# Mutating a nanobody against a RelE/ParE family toxin

The target is a RelE/ParE family toxin from a type II toxin-antitoxin system of Collinsella. The binding site combines helices, strands and loops, with hydrophobic and charged side chains.

Target sequence: MRFHVQETEAALEDLREALAYLNYSAGGSSASKHVLEAYEKAIGLLETMPDGFPLATDPLISSLGYRWIAVASYIAVYTVDRECGVVYIERIFRKSRNWRALLGA

Starting nanobody: EVQLVESGGGLVQPGGSLRLSCAASGYDISNNIVGWYRQAPGKGREFVAAINASGSKGYADSVKGRFTISRDNSKNTVYLQMNSLRAEDTAVYYCAAVDELDFAPIYWGQGTQVTVSS

Co-folded model of the target and the binder:
């Protein structure tokens, strides 16, 4: 079945900040284009297989239904509302050493 | 400085109830994930319950239907209402919090003892 992928206001702001950072700090429009293309690919995957990506590993996070998908050098954290057929992109942040402690393996 | 201070533990008979509190300072619980773990003697730390900024709640299977997590933002405090207590609920209960911005790091309280005994 096909899900509608929707960003929260926080996720939209996160994405804008990521793209702005890449345009100024990380070598210009090539880096931001790469992340945006990865993001669009991730959206397409979530529309058809929202359960295909890991739950957070720590139950403090996973008990709330948070999953994550890699978006190039970023992580998108999302939840699934199965009754409404919606995937919510909750946050988007740059990979860091600490993200694996609670989200990844 | 972030501090999480648990209170409300004590001795209670089986079938009884307790309400635990986790008061936060230096940290705004209204925008973050806060929850409870517990650790019984000789066992590892076990997840109990969580609440996020939107008010969504998660529970371990062993406590569903008996425990309720809630939040009072005006007091910057998270509660765990524990009903129908059993001997196996005996443990030190720890408050834990994590920032919803990037889900790291986790902050821990020092714990409050809950003992269920006749």
């Amino acid at each position: 079945m096909r899900f509608h992928v929707q960003e929260t206001e926080a996720a939209l702001e996160d994405l804008r900040e990521a793209l702005a950072y890449l345009n100024y700090s990380a070598g210009g429009s090539s880096a931001s284009k790469h992340v945006l293309e990865a993001y669009e690919k991730a959206i397409g995957l979530l529309e058809t297989m929202p359960d295909g990506f890991p739950l957070a590993t720590d139950p403090l996070i996973s008990s709330l239904g948070y999953r994550w998908i890699a978006v190039a050098s970023y992580i998108a954290v999302y939840t699934v509302d199965r009754e409404c057929g919606v995937v919510y992109i909750e946050r988007i942040f740059r990979k860091s050493r600490n993200w694996r402690a609670l989200l990844g393996a | 400085e972030v501090q999480l201070v648990e209170s409300g533990g004590g001795l209670v008979q089986p079938g009884g109830s307790l309400r635990l509190s986790c008061a936060a300072s230096g940290y705004d619980i209204s925008n973050n994930i806060v929850g409870w773990y517990r650790q019984a003697p000789g066992k590892g730390r076990e997840f109990v319950a969580a609440i996020n900024a939107s008010g969504s709640k998660g529970y371990a299977d062993s406590v569903k239907g008996r425990f309720t997590i809630s939040r009072d933002n005006s007091k910057n405090t998270v509660y765990l209402q524990m009903n129908s207590l059993r001997a196996e609920d005996t443990a030190v209960y720890y408050c834990a919090a994590v920032d919803e911005l990037d889900f790291a790091p986790i902050y821990w309280g020092q714990g409050t003892q809950v003992t269920v005994s006749s």

All structures and binding effects here are model predictions, and experiments might show otherwise. Numbering runs sequentially along each chain and follows no antibody scheme. Mutations always belong to the binder, and the residues they contact to the target. Each variant is built from and compared with the working design, initially the starting nanobody.

## Ile33 to Asn, Val98 to Arg, Asp102 to Trp

Problem: Ile33 in CDR1 packs against target Leu60, Ile61, Leu64 and Tyr66. In CDR3, Val98 meets target Leu102, and Asp102 meets Phe93. What happens with Asn, Arg and Trp, respectively?

Solution: Predicted binding is greatly reduced. Arg98 forms a salt bridge with target Asp58 and Trp102 packs broadly, but Asn33 loses Leu60 and Tyr66. Binder Phe103 also loses Ile61 and Tyr66, suggesting that tryptophan competes for its place.

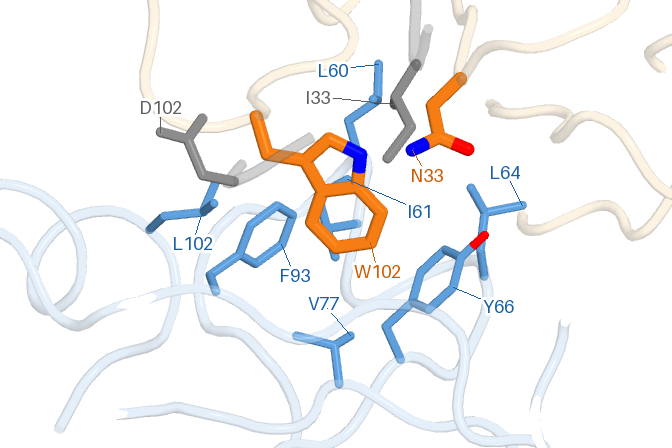
Ile33 to Asn and Asp102 to Trp, with old side chains gray, new ones orange, and target residues, including Leu60, Tyr66 and Phe93, blue. Each close-up shows one of several predicted models, with close polar atoms joined by dashes; the description keeps to bonds found in a majority of the models.

## Gly58 to Ile, Phe103 to Trp, Ala104 to Leu

Problem: Gly58 in CDR2 grazes target Ser63 and Leu64. In CDR3, Phe103 nestles among target Ile61, Tyr66, Val77, Phe93 and Leu103, while Ala104 meets Asn98. How do the larger Ile, Trp and Leu fare?

Solution: The variant underperforms badly in silico. No reliable bound arrangement emerges; crowding is plausible, but no single mutation can be blamed.

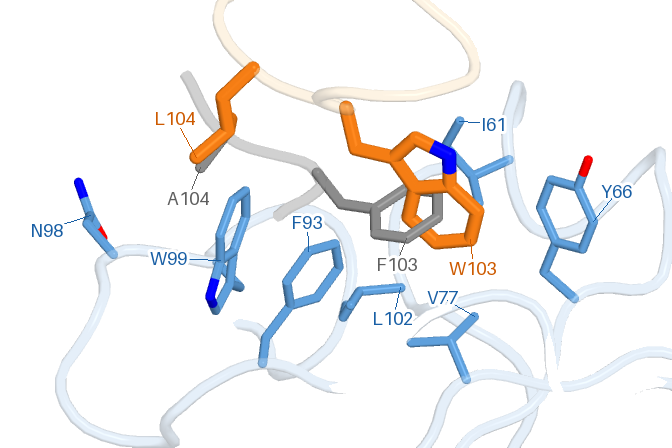
Phe103 to Trp and Ala104 to Leu, with target Tyr66, Phe93 and Asn98.

## Val34 to Met, Lys57 to His, Asp102 to Ser

Problem: Val34 in CDR1 brushes target Leu60, Lys57 in CDR2 brushes Ser63 and Leu64, and Asp102 rests on Phe93. What do Met, His and Ser do here?

Solution: Together they are predicted to destabilize the complex strongly. Ser102 leaves Phe93, and the binder's framework Tyr37 loses its hydrogen bond to target Asp58. A new salt bridge from binder Glu100 to Arg91 apparently cannot compensate.

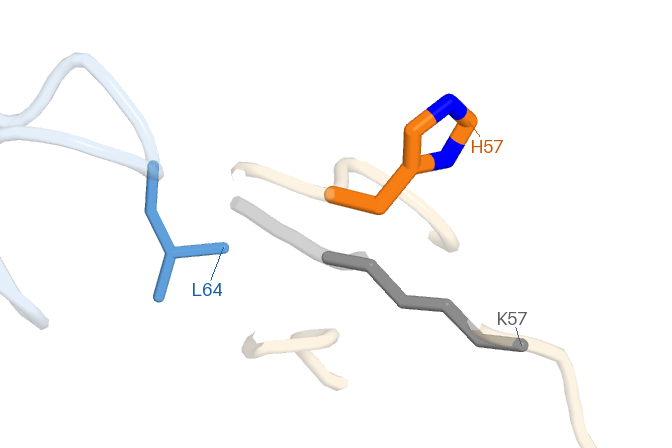
Lys57 to His, with target Leu64.

## Asp102 to Thr

Problem: What if the only mutation replaces Asp102, beside target Phe93, with neutral, branched threonine?

Solution: Predicted binding is sharply reduced. Thr102 only skims target Leu102, binder Ile33 loses Leu60 and Tyr66, and Tyr37 loses Asp58. The disturbance seems to spread well beyond CDR3.

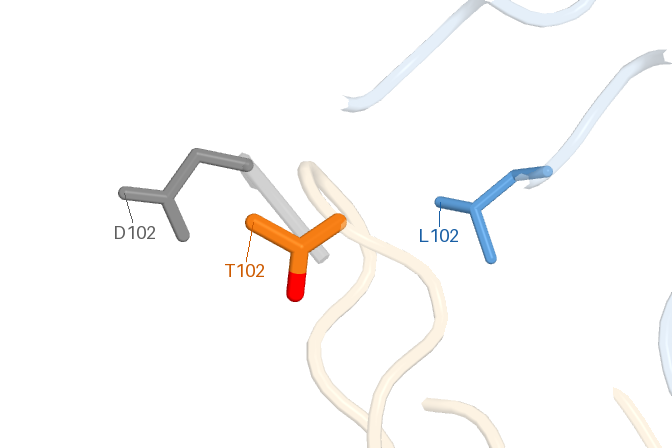
Asp102 to Thr near target Leu102, with the old binder overlaid on the new pose.

## Glu100 to Thr

Problem: Glu100 in CDR3 lightly touches target Tyr66 and Arg91. What does a shorter, uncharged threonine change?

Solution: Predicted binding is improved, and Thr100 joins the working design. It merely grazes Arg91, but binder Asp102 gains a salt bridge to target Arg97. The benefit may therefore be indirect, through how the loop settles.

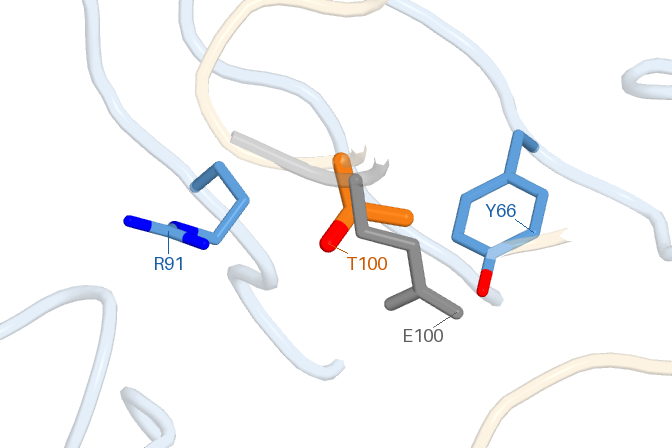
Glu100 to Thr, with target Tyr66 and Arg91.

## Asp102 to Thr alongside Thr100

Problem: Asp102 now lies against target Phe93 and pairs with Arg97. How does threonine fare in this setting?

Solution: It underperforms by a wide margin in silico. Both contacts vanish, and binder Ile33 and Tyr37 loosen as before, which probably outweighs a new hydrogen bond from binder Thr100 to Arg91.

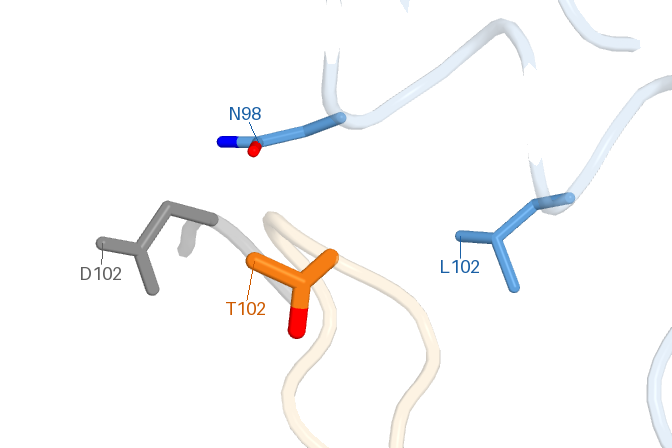
Asp102 to Thr near target Asn98 and Leu102, with the old binder overlaid on the new pose.

## Phe103 to Val

Problem: Phe103 occupies a pocket formed by target Ile61, Tyr66, Val77, Arg91, Phe93 and Leu103. What follows when it becomes valine?

Solution: The mutation is predicted to destabilize the complex severely. Val103 trades the pocket for a backbone hydrogen bond to target Asn98, and binder Asp102 loses Phe93 and its salt bridge. Valine is hydrophobic but likely too short to replace the ring.

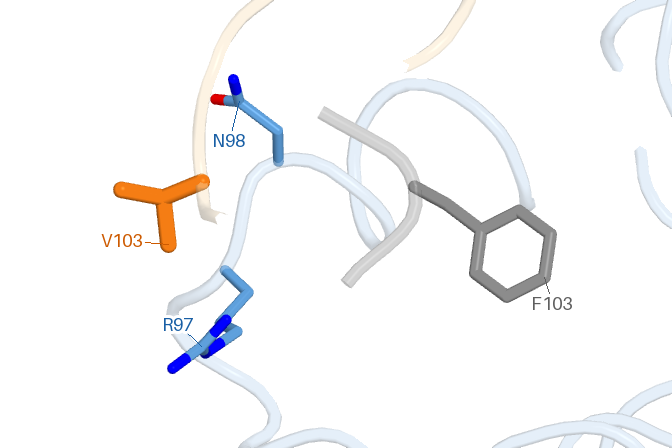
Phe103 to Val near target Arg97 and Asn98, with the old binder overlaid on the new pose.

## Ser56 to Arg, Leu101 to Ala, Asp102 to Thr

Problem: Ser56 in CDR2 skims target Leu64, Leu101 in CDR3 skims Arg91, Phe93 and Arg97, and Asp102 holds Phe93 and Arg97. What comes of Arg, Ala and Thr together?

Solution: Predicted binding is essentially unchanged, so the working design stays. Arg56 packs against Leu64 and hydrogen-bonds to the target backbone at Leu64 and Val80. The companion mutations seem to offset Thr102, though their shares cannot be separated.

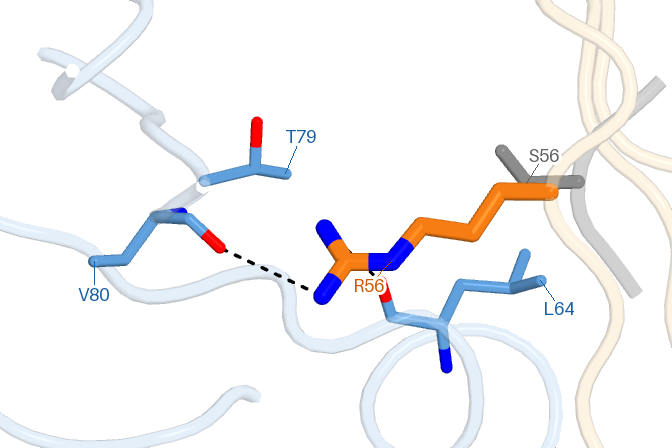
Ser56 to Arg, with target Leu64, Thr79 and Val80.

## Asp102 to Tyr

Problem: What if aromatic tyrosine replaces Asp102 against target Phe93 and Arg97?

Solution: The variant performs about equally in silico and is not kept. Tyr102 only brushes target Trp99, while binder Phe103 gains target Leu102 and binder Pro105 gains Asp58. This packing may balance the lost salt bridge and reduced contact with target Leu60.

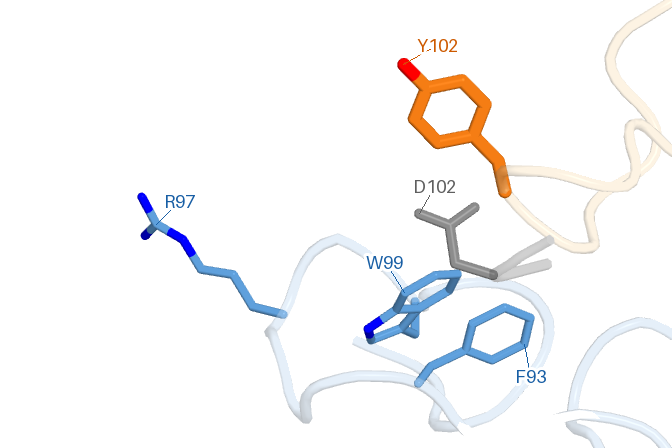
Asp102 to Tyr, with target Phe93, Arg97 and Trp99.

## Asp28 to Ser, Ala104 to Gly, Ile106 to Glu

Problem: Asp28 in CDR1 has no lasting target contact. In CDR3, Ala104 grazes target Asn98 and Ile106 leans on Leu102. What is the effect of Ser, Gly and Glu?

Solution: Predicted binding is much reduced. Glu106 finds no stable partner, and binder Val98 loses target Leu60 and Leu102, despite new packing elsewhere. A charge probably suits this leucine surface poorly, and glycine may also loosen the loop.

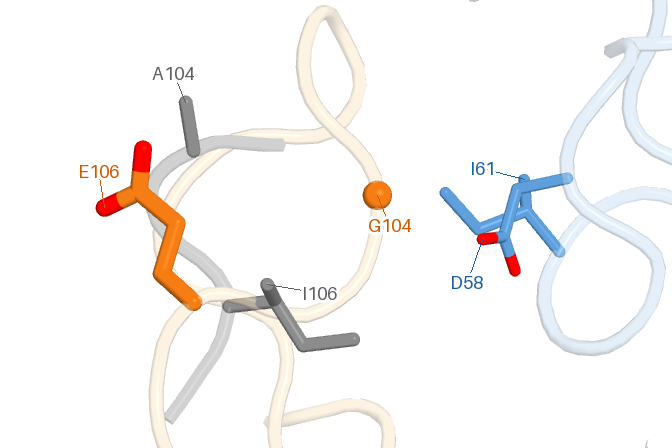
Ala104 to Gly and Ile106 to Glu with target Asp58 and Ile61, the old binder overlaid on the new pose.

## Asp102 to Val

Problem: Valine is shaped like threonine but lacks its hydroxyl. How does it do in place of Asp102, against target Phe93 and Arg97?

Solution: Predicted binding is roughly unchanged, and Asp102 stays. Val102 skims target Arg97 and Trp99, with the same gains and losses elsewhere as tyrosine. Neither branching nor lost charge alone seems to explain threonine's penalty.

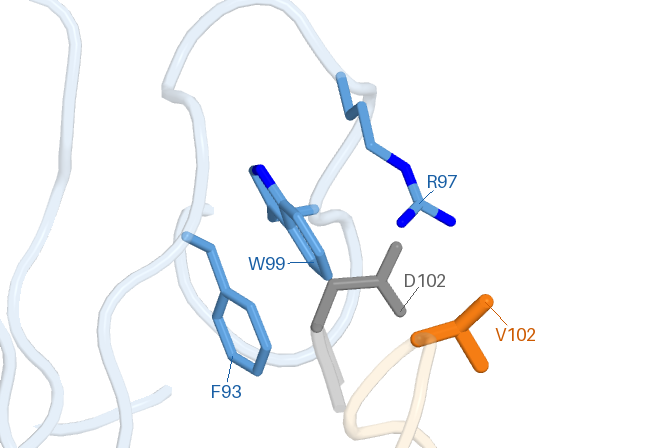
Asp102 to Val, with target Phe93, Arg97 and Trp99.

## Asn52 to Leu

Problem: Asn52 in CDR2 touches target Leu64 and hydrogen-bonds to Tyr66. What happens with leucine, similar in size but nonpolar?

Solution: It underperforms severely in silico, yielding no dependable pose. Leucine's side chain cannot make that hydrogen bond, suggesting that Tyr66 needs a polar partner here.

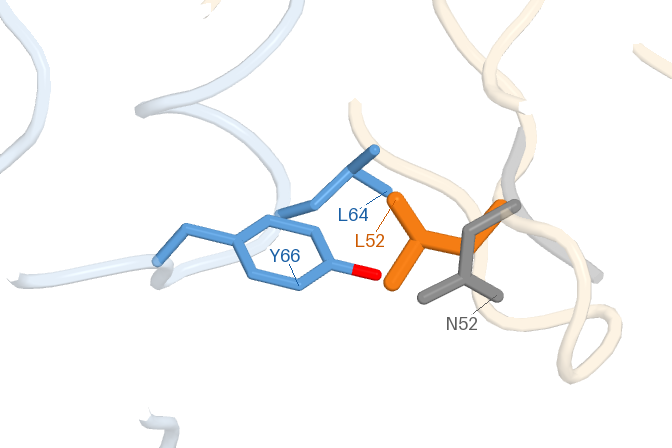
Asn52 to Leu near target Leu64 and Tyr66, with the variant overlaid on the earlier pose.

## Val98 to Ala

Problem: Val98 contacts both target Leu60 and Leu102. What does trimming it to alanine do?

Solution: Predicted binding is reduced. Ala98 only grazes Leu60 and Ile61, and binder Asp102 loses its salt bridge. A lone methyl group probably leaves this hydrophobic space underfilled.

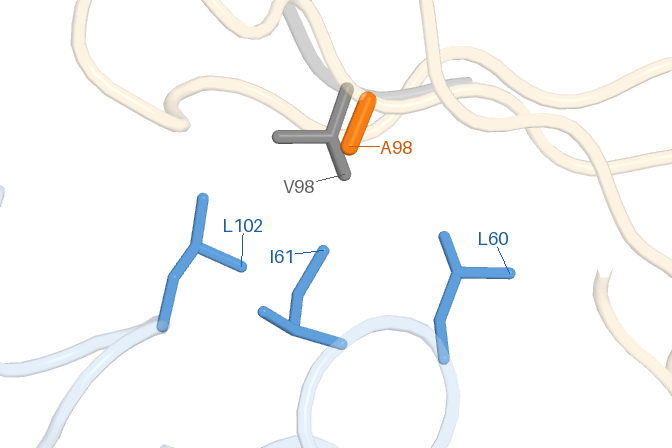
Val98 to Ala, with target Leu60, Ile61 and Leu102.

## Val34 to Thr, Leu101 to Val, Ile106 to Leu

Problem: Val34 brushes target Leu60, Leu101 brushes Arg91, Phe93 and Arg97, and Ile106 rests on Leu102. How do Thr, Val and Leu compare?

Solution: The variant outperforms in silico and becomes the working design. Leu106 keeps target Leu102, the other two remain peripheral, and binder Val98 shifts from Leu60 to Ile61. These small changes do not clearly explain the gain, which belongs to the trio.

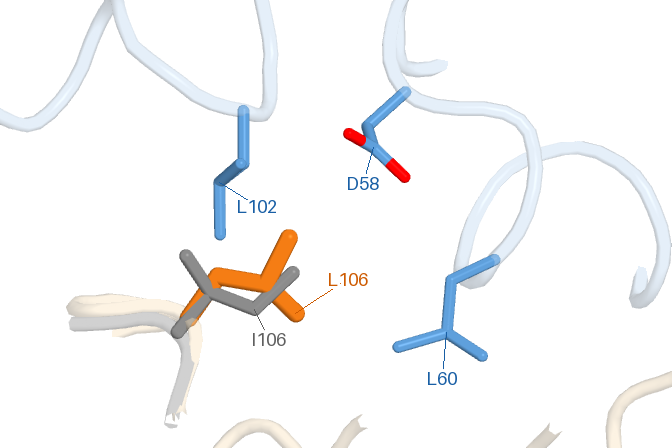
Ile106 to Leu, with target Asp58, Leu60 and Leu102.

## Asp102 to Thr alongside Thr34, Val101 and Leu106

Problem: In the updated working design, Asp102 packs only against target Phe93. What does threonine do now?

Solution: It is predicted to destabilize the complex greatly. The pose shifts, and binder Ser54 gains a hydrogen bond to target Glu90. The likely cost lies in losing Phe93, along with binder Ile33's hold on Leu60 and Tyr66 and Tyr37's bond to Asp58.

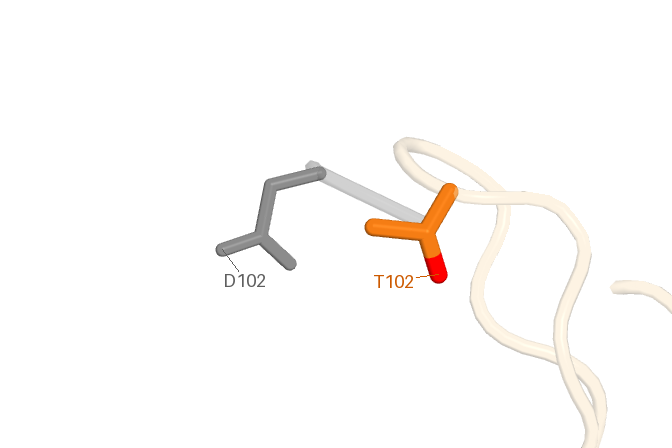
Asp102 to Thr, with the old binder overlaid on the new pose.

## Asp28 to Ser, Asp102 to Thr, Leu106 to Ile

Problem: Asp28 has no steady partner, Asp102 meets target Phe93, and Leu106 meets target Leu102. What results from Ser, Thr and Ile?

Solution: Predicted binding is heavily reduced. Ile106 loses steady contact, and the losses at binder Ile33 and Tyr37 match those with Thr102 alone, which may suffice to explain the result.

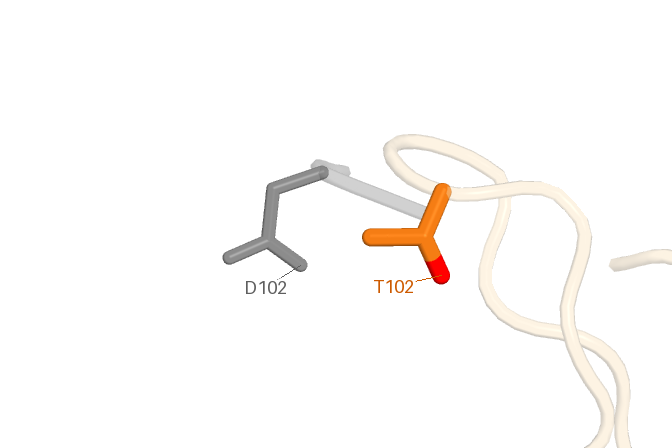
Asp102 to Thr within this variant, with the old binder overlaid on the new pose.

## Val98 to Pro, Phe103 to Leu, Pro105 to Arg

Problem: Within CDR3, Val98 contacts target Ile61 and Leu102, Phe103 fills its pocket, and Pro105 skims Leu102. How do Pro, Leu and Arg perform?

Solution: In silico, they underperform by far. The new leucine reaches target Phe93, Leu102 and Leu103 but misses Ile61, Tyr66, Val77 and Arg91, while Pro98 and Arg105 make only glancing contact. An underfilled pocket is a likely cause, though relocating proline may also reshape the loop.

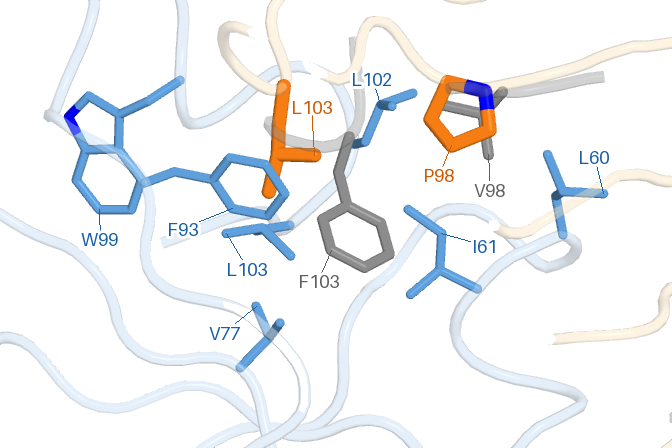
Phe103 to Leu and Val98 to Pro, with target Ile61, Val77, Phe93 and Leu102.

## Ser56 to Arg

Problem: Ser56 lightly touches target Leu64. What does arginine contribute on its own?

Solution: Predicted binding is about the same, so Ser56 stays. Arg56 packs against Leu64 and hydrogen-bonds to its backbone, but the cost of ordering a long, flexible side chain may cancel that gain.

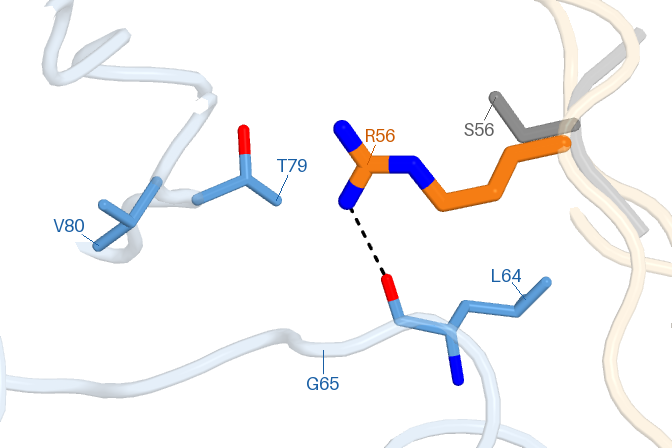
Ser56 to Arg, with target Leu64, Gly65, Thr79 and Val80.

## Ala50 to Tyr

Problem: Ala50 in CDR2 sits against target Leu60 and Leu64. What happens when tyrosine offers them a larger surface?

Solution: The complex is predicted to be strongly destabilized. No trustworthy pose is found, probably because the ring cannot fit where a methyl group already meets the target helix.

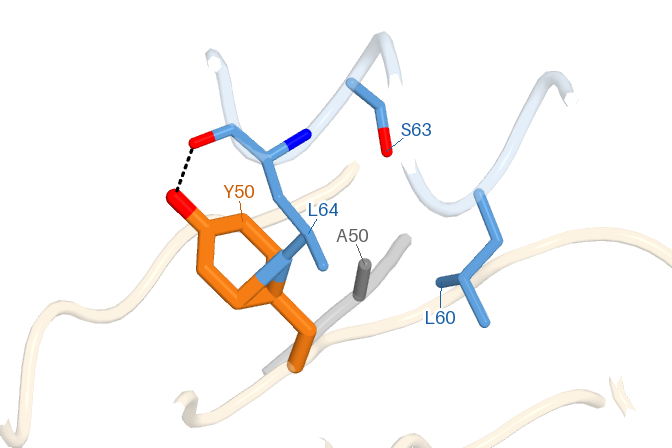
Ala50 to Tyr, with target Leu60, Ser63 and Leu64.

## The final design and what the target wants

The best design carries Val34 to Thr, Glu100 to Thr, Leu101 to Val and Ile106 to Leu. It outperforms the starting nanobody in silico, with a confidently predicted interface.

Final sequence: EVQLVESGGGLVQPGGSLRLSCAASGYDISNNITGWYRQAPGKGREFVAAINASGSKGYADSVKGRFTISRDNSKNTVYLQMNSLRAEDTAVYYCAAVDTVDFAPLYWGQGTQVTVSS

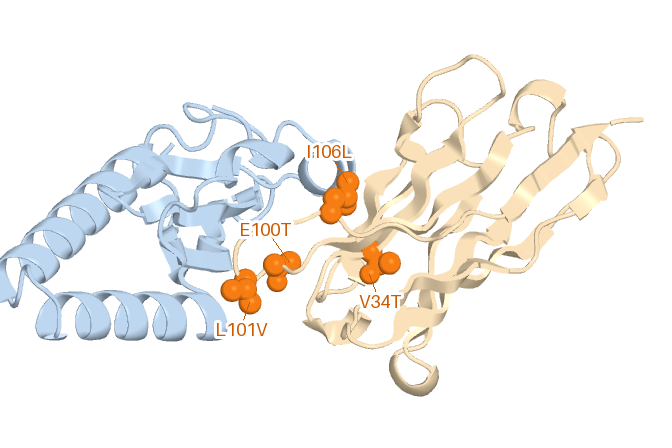
The final complex, with the target pale blue, the binder pale orange and the mutated side chains as orange spheres.

The predictions favor close hydrophobic packing in two places. Binder Ile33, framework Tyr37 and Phe47, and a small Ala50 cover the target helix around Leu60 and Leu64. Binder Phe103 fills the pocket by target Val77 and Phe93, while nonpolar Val98 and Leu106 cover target Leu102. Hydrogen bonds from binder Tyr37 to Asp58 and from binder Asn52 to Tyr66 complete the interface.

Around this core, the predictions favor modest changes: Thr100, and Thr34, Val101 and Leu106 as a set. Binder position 102 accepts Asp, Tyr or Val, whereas Thr alone is consistently costly. The models disfavor bulk at 50, leucine at 52 and smaller side chains at 98 or 103, and new salt bridges do not appear to repay a disturbed core.